# Side-chain swaps in a nanobody against an Enterococcus glyoxalase-family protein

The target is a glyoxalase/fosfomycin resistance/dioxygenase domain-containing protein from Enterococcus: MYQQLTANLMVDSIEETLVFYQEKLSFSLVASVPNDEGYLQFAIVEKDGLHLMFQERRNLIKEYPMLETSATKPGITLFIKVTDFDQLYQSLKSNVTLAADLHETFYGTKEFAILDNSGYVLTFAES

The starting binder is a nanobody: QVQLQESGGGLVQPGGSLRLSCAASGTIIGNNFMGWYRQAPGKERELVASIVRGGATLYAESVEGRFTISRDNVKNTLYLQMNSLKPEDTAMYYCRDLLGTSWGQGTQVTVSS

Predicted structure:
Amino acid sequence: MYQQLTANLMVDSIEETLVFYQEKLSFSLVASVPNDEGYLQFAIVEKDGLHLMFQERRNLIKEYPMLETSATKPGITLFIKVTDFDQLYQSLKSNVTLAADLHETFYGTKEFAILDNSGYVLTFAES
Amino acid sequence: QVQLQESGGGLVQPGGSLRLSCAASGTIIGNNFMGWYRQAPGKERELVASIVRGGATLYAESVEGRFTISRDNVKNTLYLQMNSLKPEDTAMYYCRDLLGTSWGQGTQVTVSS
């Protein structure tokens, strides 16, 4: 029986990613693993029961060599349903890069999308 | 079903110590990202400490140097050793899988003279 599913995103800098997710999206750091040089190689963040994991690119490739790449190239998008949608949009629209501005889908929901610091697309949809 | 049972709370004087325990069934603590959270009256729940599978730990700034998270994989139990307790540590304490969605009943820690 599957119990949990959590995305683990490849990033070039966990420290820079934490700044983005904490300051722009109000996530909190709940776990981290430093390397011997004091840089972070893994982190977990949380907001409202939603979790994301981040792993530094070179460390992730050591674990899974088939992911070899010279630069992080996001290959997934994240779809996030929210309450208080209009308030969220107003707070973010001038503070992050928009991947898609506010629009209504053909199936009747309001959405917008942003780029995080690594180029991952996060779509926020009105619940 | 996964069950986590917190224990070890109580009333202590400032400067005292307590050891909280979290017994697990239906899961193996050593395979999970585990943490202790607390909630003081009128405040939001906050992460106190976490431990990952490989043993790396993270502490809230307010407890670093005073609290220690650990686990015993033979007993399948998570611990929080709390030293140099202060009145502001008064809260309900919860253990949890960091990636989980449910909360137990917790164990009350009260620090007062």

The site lies mostly on the target's strands, taking in Leu29 through Pro34, Ile44, Glu46 and His51, plus the loop residues Gln4 and Thr6. Numbering runs sequentially along each chain, with no antibody scheme. All structures and binding effects here come from computation, not experiment. Each mutant is built on and compared with the parent, meaning the best design at that point.

## 1. Phenylalanine 33 to alanine

This CDR1 swap is expected to improve binding. The binder's Phe33 rests against the target's Phe42, Ile44 and Met53, whereas alanine only grazes Ile44. Giving up hydrophobic contact usually costs something, so the contacts alone don't explain the gain. Possibly the ring crowds the interface and a methyl lets the rest settle. This mutant becomes the parent.

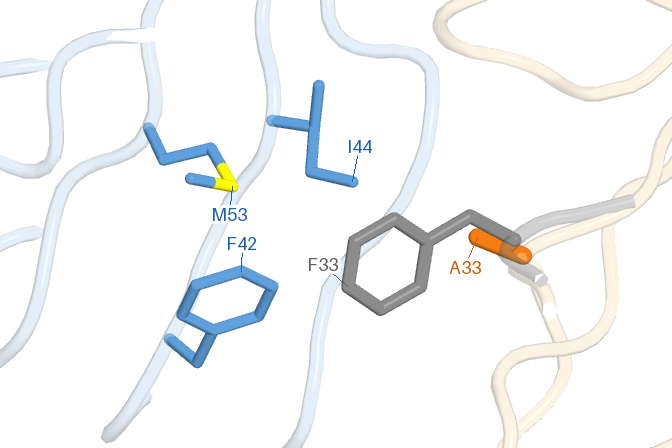
Phenylalanine 33 to alanine beside the target's Phe42, Ile44 and Met53, with the old side chain in gray, the new one in orange and target residues in blue. Here and below, any dashes link polar atoms that lie close in one sampled model; the text goes by what most predictions agree on, which may be fewer bonds.

## 2. Isoleucine 28 to serine and glycine 54 to glutamate

Together these swaps yield a binder predicted to grip the target more firmly than the parent does. Neither position 28 in CDR1 nor position 54 in CDR2 touches the target consistently, before or after. Both become more polar, and any benefit may be indirect, perhaps through loop shape. Neither swap is tested alone, so the credit can't be divided, and both carry forward.

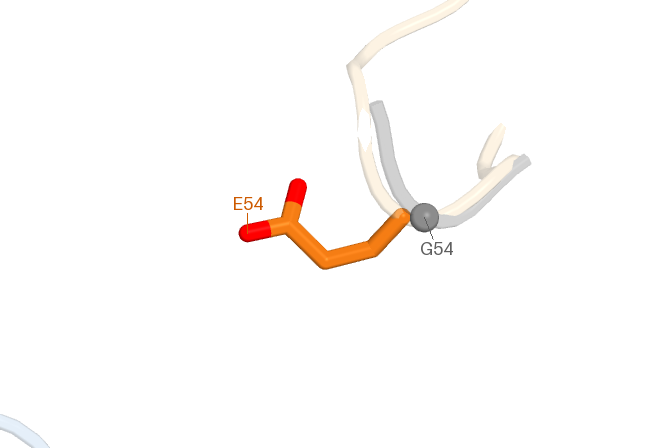
Glycine 54 to glutamate, with no target residue near enough to be drawn.

## 3. Glycine 100 to histidine

Going by the prediction, this CDR3 swap probably impairs binding. Glycine and histidine both just brush the target's Gln4 and His51, so the added ring brings no firmer contact. The contacts offer no clear cause, though the loop may need glycine's backbone freedom. The parent keeps Gly100.

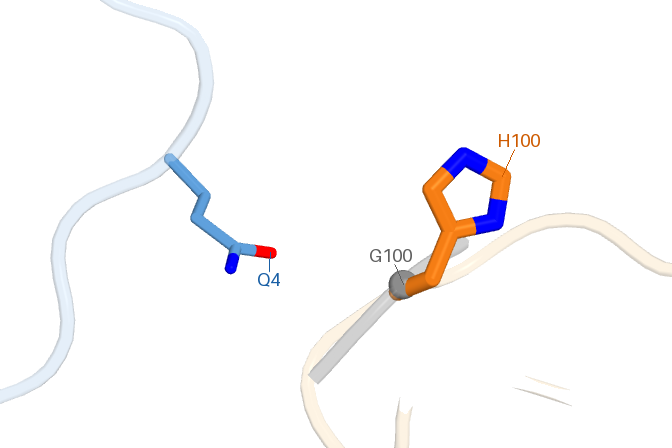
Glycine 100 to histidine near the target's Gln4.

## 4. Leucine 98 to lysine

Lysine at this CDR3 position is expected to weaken binding greatly. The binder's Leu98 lies against the target's Val30, while its backbone hydrogen bonds to the target's His51. With lysine, the binder can't be placed reliably on the target, so there are no new contacts to read. A likely reason is that a charge is costly to bury against a nonpolar surface. The swap is dropped.

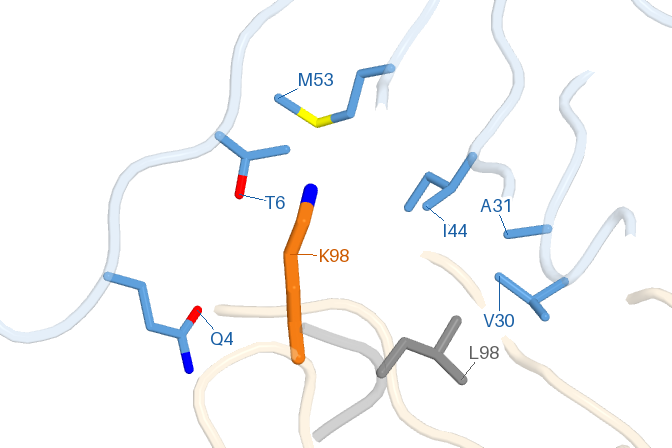
Leucine 98 to lysine, overlaid on the parent's pose, with the target's Gln4, Thr6, Val30, Ala31, Ile44 and Met53.

## 5. Arginine 96 to asparagine and aspartate 97 to tryptophan

This CDR3 pair yields a binder predicted to hold the target far less firmly. In the parent, Arg96 forms a salt bridge with the target's Glu46, and Asp97 makes only glancing contact with the target's Gln4. The mutant has no trustworthy binding mode. Asparagine can't supply the positive charge, and tryptophan may be too bulky, but either or both could be responsible. Neither is kept.

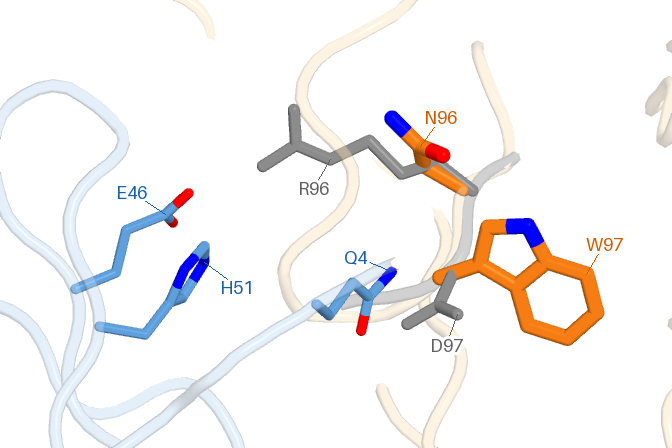
Arginine 96 to asparagine and aspartate 97 to tryptophan, overlaid on the parent's pose, with the target's Gln4, Glu46 and His51.

## 6. Leucine 99 to phenylalanine

This CDR3 swap probably makes little difference to predicted binding. Leucine sits against the target's His51, and the larger ring also reaches the target's Gln4, Thr6, Ile44 and Met53. However, the target's Glu46 loses both its hydrogen bond from the binder's Tyr37 and its salt bridge with the binder's Arg96. It looks like an even trade of polar bonds for packing, so a broader footprint need not be a better one. Leu99 stays.

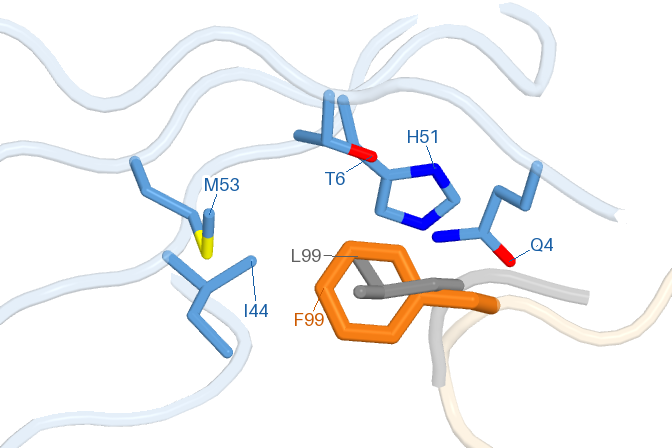
Leucine 99 to phenylalanine among the target's Gln4, Thr6, Ile44, His51 and Met53.

## 7. Leucine 58 to aspartate

Aspartate here is expected to weaken binding severely. The binder's Leu58, in CDR2, covers the target's Leu29, Val30 and Ala31, and the mutant's placement on the target becomes uncertain. Those target side chains are all nonpolar, so a short carboxylate would presumably lose the hydrophobic contact and find nothing to offset its charge. The parent is unchanged.

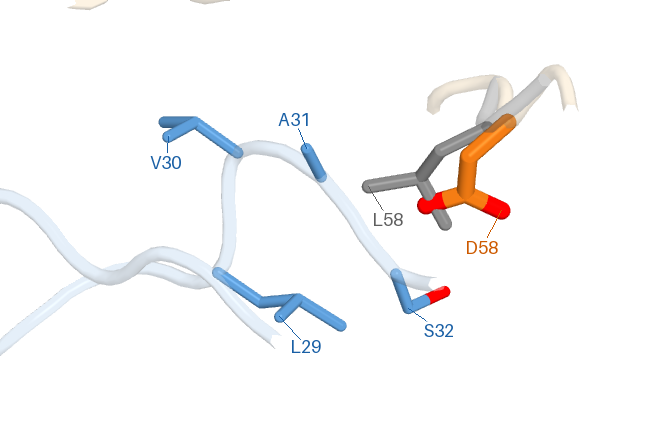
Leucine 58 to aspartate, overlaid on the parent's pose, with the target's Leu29, Val30, Ala31 and Ser32.

## 8. Leucine 98 to isoleucine

This swap yields a binder modelled to grip more firmly than the parent. Isoleucine does what leucine does, nestling against the target's Val30 and keeping the backbone hydrogen bond to the target's His51, so the contacts don't distinguish them. The two are isomers, and branching closer to the backbone may fit the surface better or steady the loop. The Ile98 mutant is the new parent.

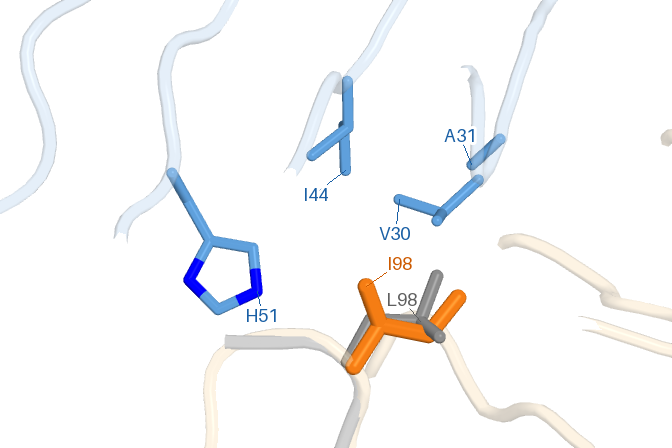
Leucine 98 to isoleucine beside the target's Val30, Ala31, Ile44 and His51.

## 9. Isoleucine 98 to tyrosine

In the prediction, tyrosine probably impairs binding badly. Where isoleucine meets the target's Val30 and bonds through its backbone to His51, tyrosine leaves no dependable picture of the complex. The space that accepts leucine and isoleucine may be too tight for a rigid ring with a polar tip. Ile98 is retained.

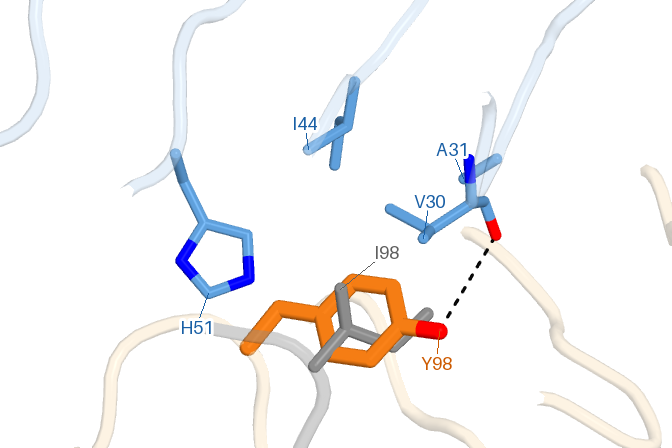
Isoleucine 98 to tyrosine, shown with the target's Val30, Ala31, Ile44 and His51.

## 10. Leucine 99 to asparagine

This swap is expected to weaken binding by a wide margin. In the current parent, Leu99 presses against the target's Ile44 and His51. Asparagine only skims those residues, along with the target's Gln4, Thr6 and Met53. Since phenylalanine is tolerated here and a small amide is not, the position appears to need hydrophobic bulk. Leucine remains.

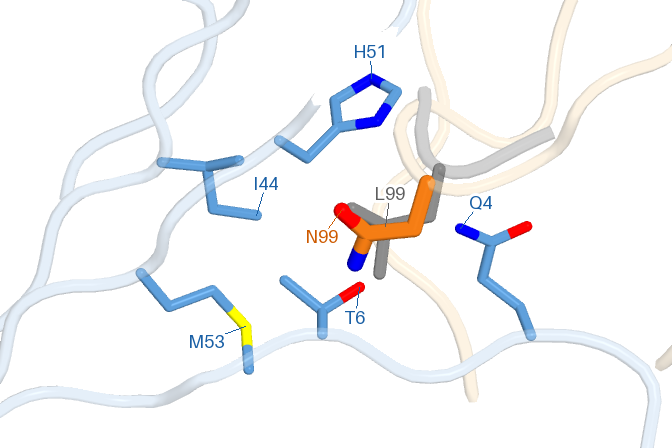
Leucine 99 to asparagine among the target's Gln4, Thr6, Ile44, His51 and Met53.

## 11. Isoleucine 98 to threonine

Threonine yields a binder with a much looser predicted grip. It still contacts the target's Val30 and keeps the backbone bond to the target's His51, but the binder's Tyr37 loses its hydrogen bond to the target's Glu46. Threonine branches where isoleucine does, so branching alone is evidently not enough. Being smaller and more polar, it may fill the space poorly and let the interface shift. It is not adopted.

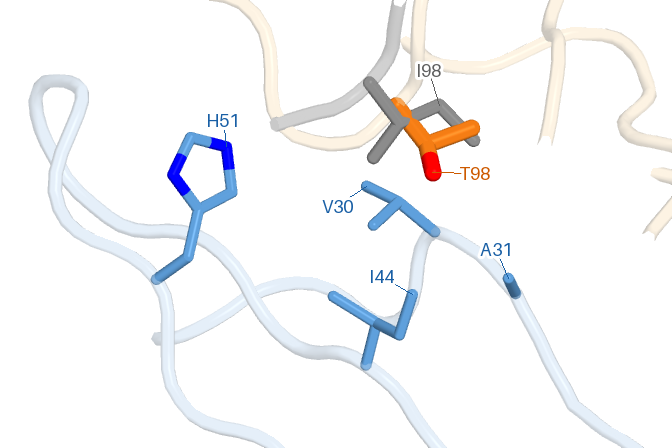
Isoleucine 98 to threonine next to the target's Val30, Ala31, Ile44 and His51.

## 12. Isoleucine 98 to glutamate

Glutamate probably does heavy damage to computed binding. No credible complex emerges to replace isoleucine's contacts with the target's Val30 and His51. Lysine fares similarly at this position, which suggests that the trouble is burying a charge of either sign. The parent keeps isoleucine.

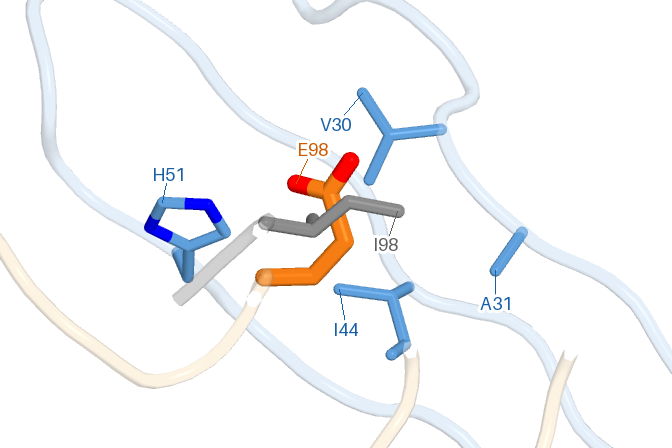
Isoleucine 98 to glutamate, shown with the target's Val30, Ala31, Ile44 and His51.

## 13. Arginine 96 to phenylalanine

This swap is expected to weaken binding. In this parent, Arg96 only lightly touches the target's Glu46, and phenylalanine makes no lasting target contact. The hydrogen bond from the binder's Tyr37 to Glu46 also disappears. Arginine may therefore help even without a firm salt bridge, by keeping the surroundings of that carboxylate polar and positive. Arg96 stays.

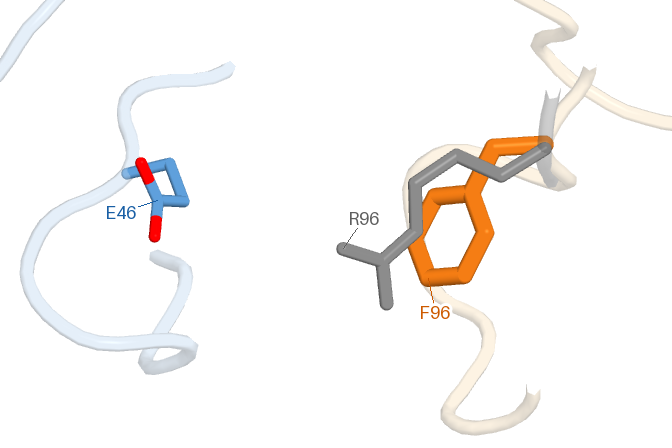
Arginine 96 to phenylalanine near the target's Glu46.

## 14. Serine 50 to glycine

This CDR2 swap yields a binder predicted to grip far less firmly. The binder's Ser50 hydrogen bonds to the backbone of the target's Val30, and with glycine the binding mode is no longer well defined. Serine's hydroxyl plausibly satisfies a backbone group on the target's strand, something glycine has no side chain to do. The swap is discarded.

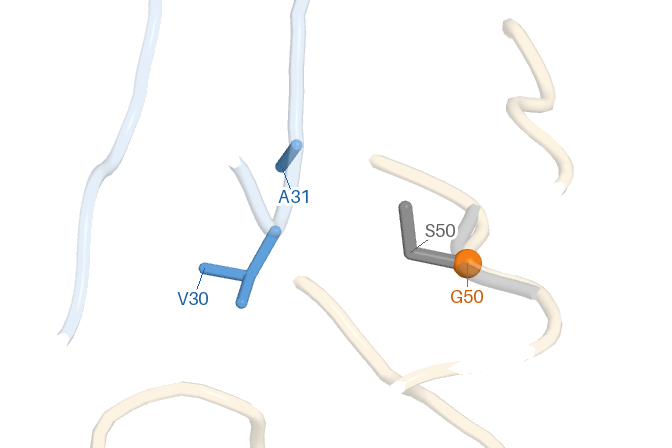
Serine 50 to glycine, overlaid on the parent's pose, with the target's Val30 and Ala31.

## 15. Serine 50 to phenylalanine

Phenylalanine probably impairs modelled binding sharply. Again the binder can't be positioned with any assurance. The ring has no hydroxyl to offer the backbone of the target's Val30, and it may also collide with the strand. With both a smaller and a larger replacement faring poorly, the missing hydrogen bond is the simplest shared explanation. Ser50 is kept.

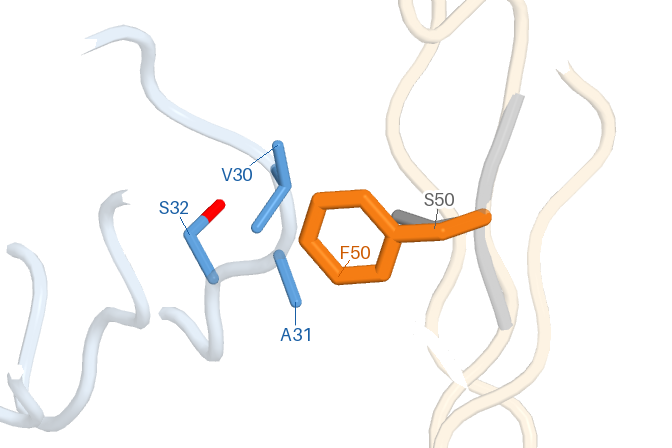
Serine 50 to phenylalanine, overlaid on the parent's pose, with the target's Val30, Ala31 and Ser32.

## 16. Arginine 96 to phenylalanine and glycine 100 to histidine

This pair is expected to weaken binding greatly. The parent's Arg96 grazes the target's Glu46 and its Gly100 grazes the target's Gln4 and His51, while the mutant has no reliable placement. Each swap is unfavorable alone, histidine on an earlier parent, and their costs seem to accumulate. Neither carries forward.

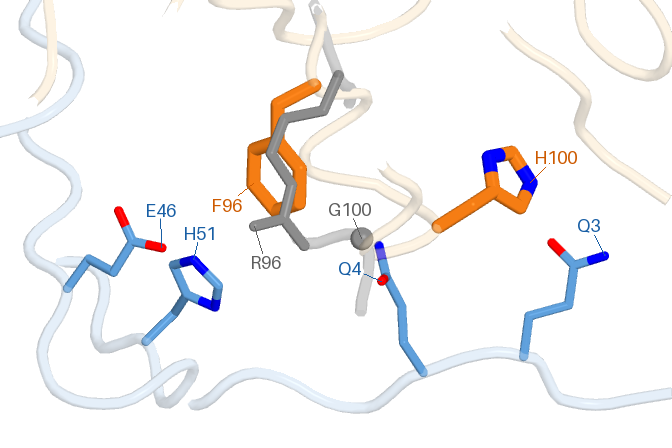
Arginine 96 to phenylalanine and glycine 100 to histidine, overlaid on the parent's pose, with the target's Gln3, Gln4, Glu46 and His51.

## The resulting design and what the target wants

The best design overall is mutant 8: QVQLQESGGGLVQPGGSLRLSCAASGTSIGNNAMGWYRQAPGKERELVASIVREGATLYAESVEGRFTISRDNVKNTLYLQMNSLKPEDTAMYYCRDILGTSWGQGTQVTVSS

It carries isoleucine 28 to serine, phenylalanine 33 to alanine, glycine 54 to glutamate and leucine 98 to isoleucine. Its interface is modelled with confidence, and it is predicted to bind far better than the starting nanobody.

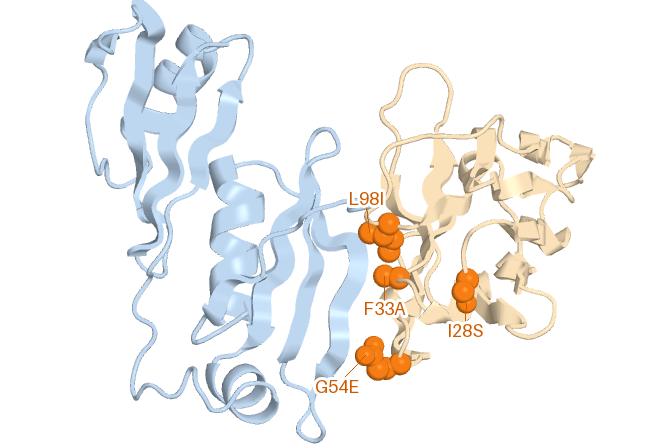
The whole final complex, with the target in pale blue, the binder in pale orange and the side chains that differ from the start as orange spheres.

The predictions favor a nonpolar cover for the target's strand from Leu29 to Val33. The binder's Leu58 spans Leu29, Val30 and Ala31, and its Leu47 and Ile98 join in on Val30. The binder's Val52 and Ala56 meet Val33, though these two and Leu47 are never varied. Position 98 appears to want a medium-sized aliphatic side chain, with isoleucine ahead of leucine. Position 99 wants hydrophobic bulk against the target's Ile44 and His51, with leucine and phenylalanine about equal.

The favored polar anchors are the binder's Ser50 to the backbone of Val30, the backbone of binder residue 98 to His51, and the binder's Tyr37 to Glu46, with Arg96 close by. Elsewhere on the binder, the predictions prefer alanine to phenylalanine at 33 and glycine to histidine at 100, and they favor Ser28 and Glu54 as a pair.

They argue against aspartate at 58, asparagine at 99, and charged, polar or aromatic side chains at 98. They also discourage giving up Ser50's hydroxyl or Arg96's charge, and show no gain from extra packing that costs the bonds to the target's Glu46.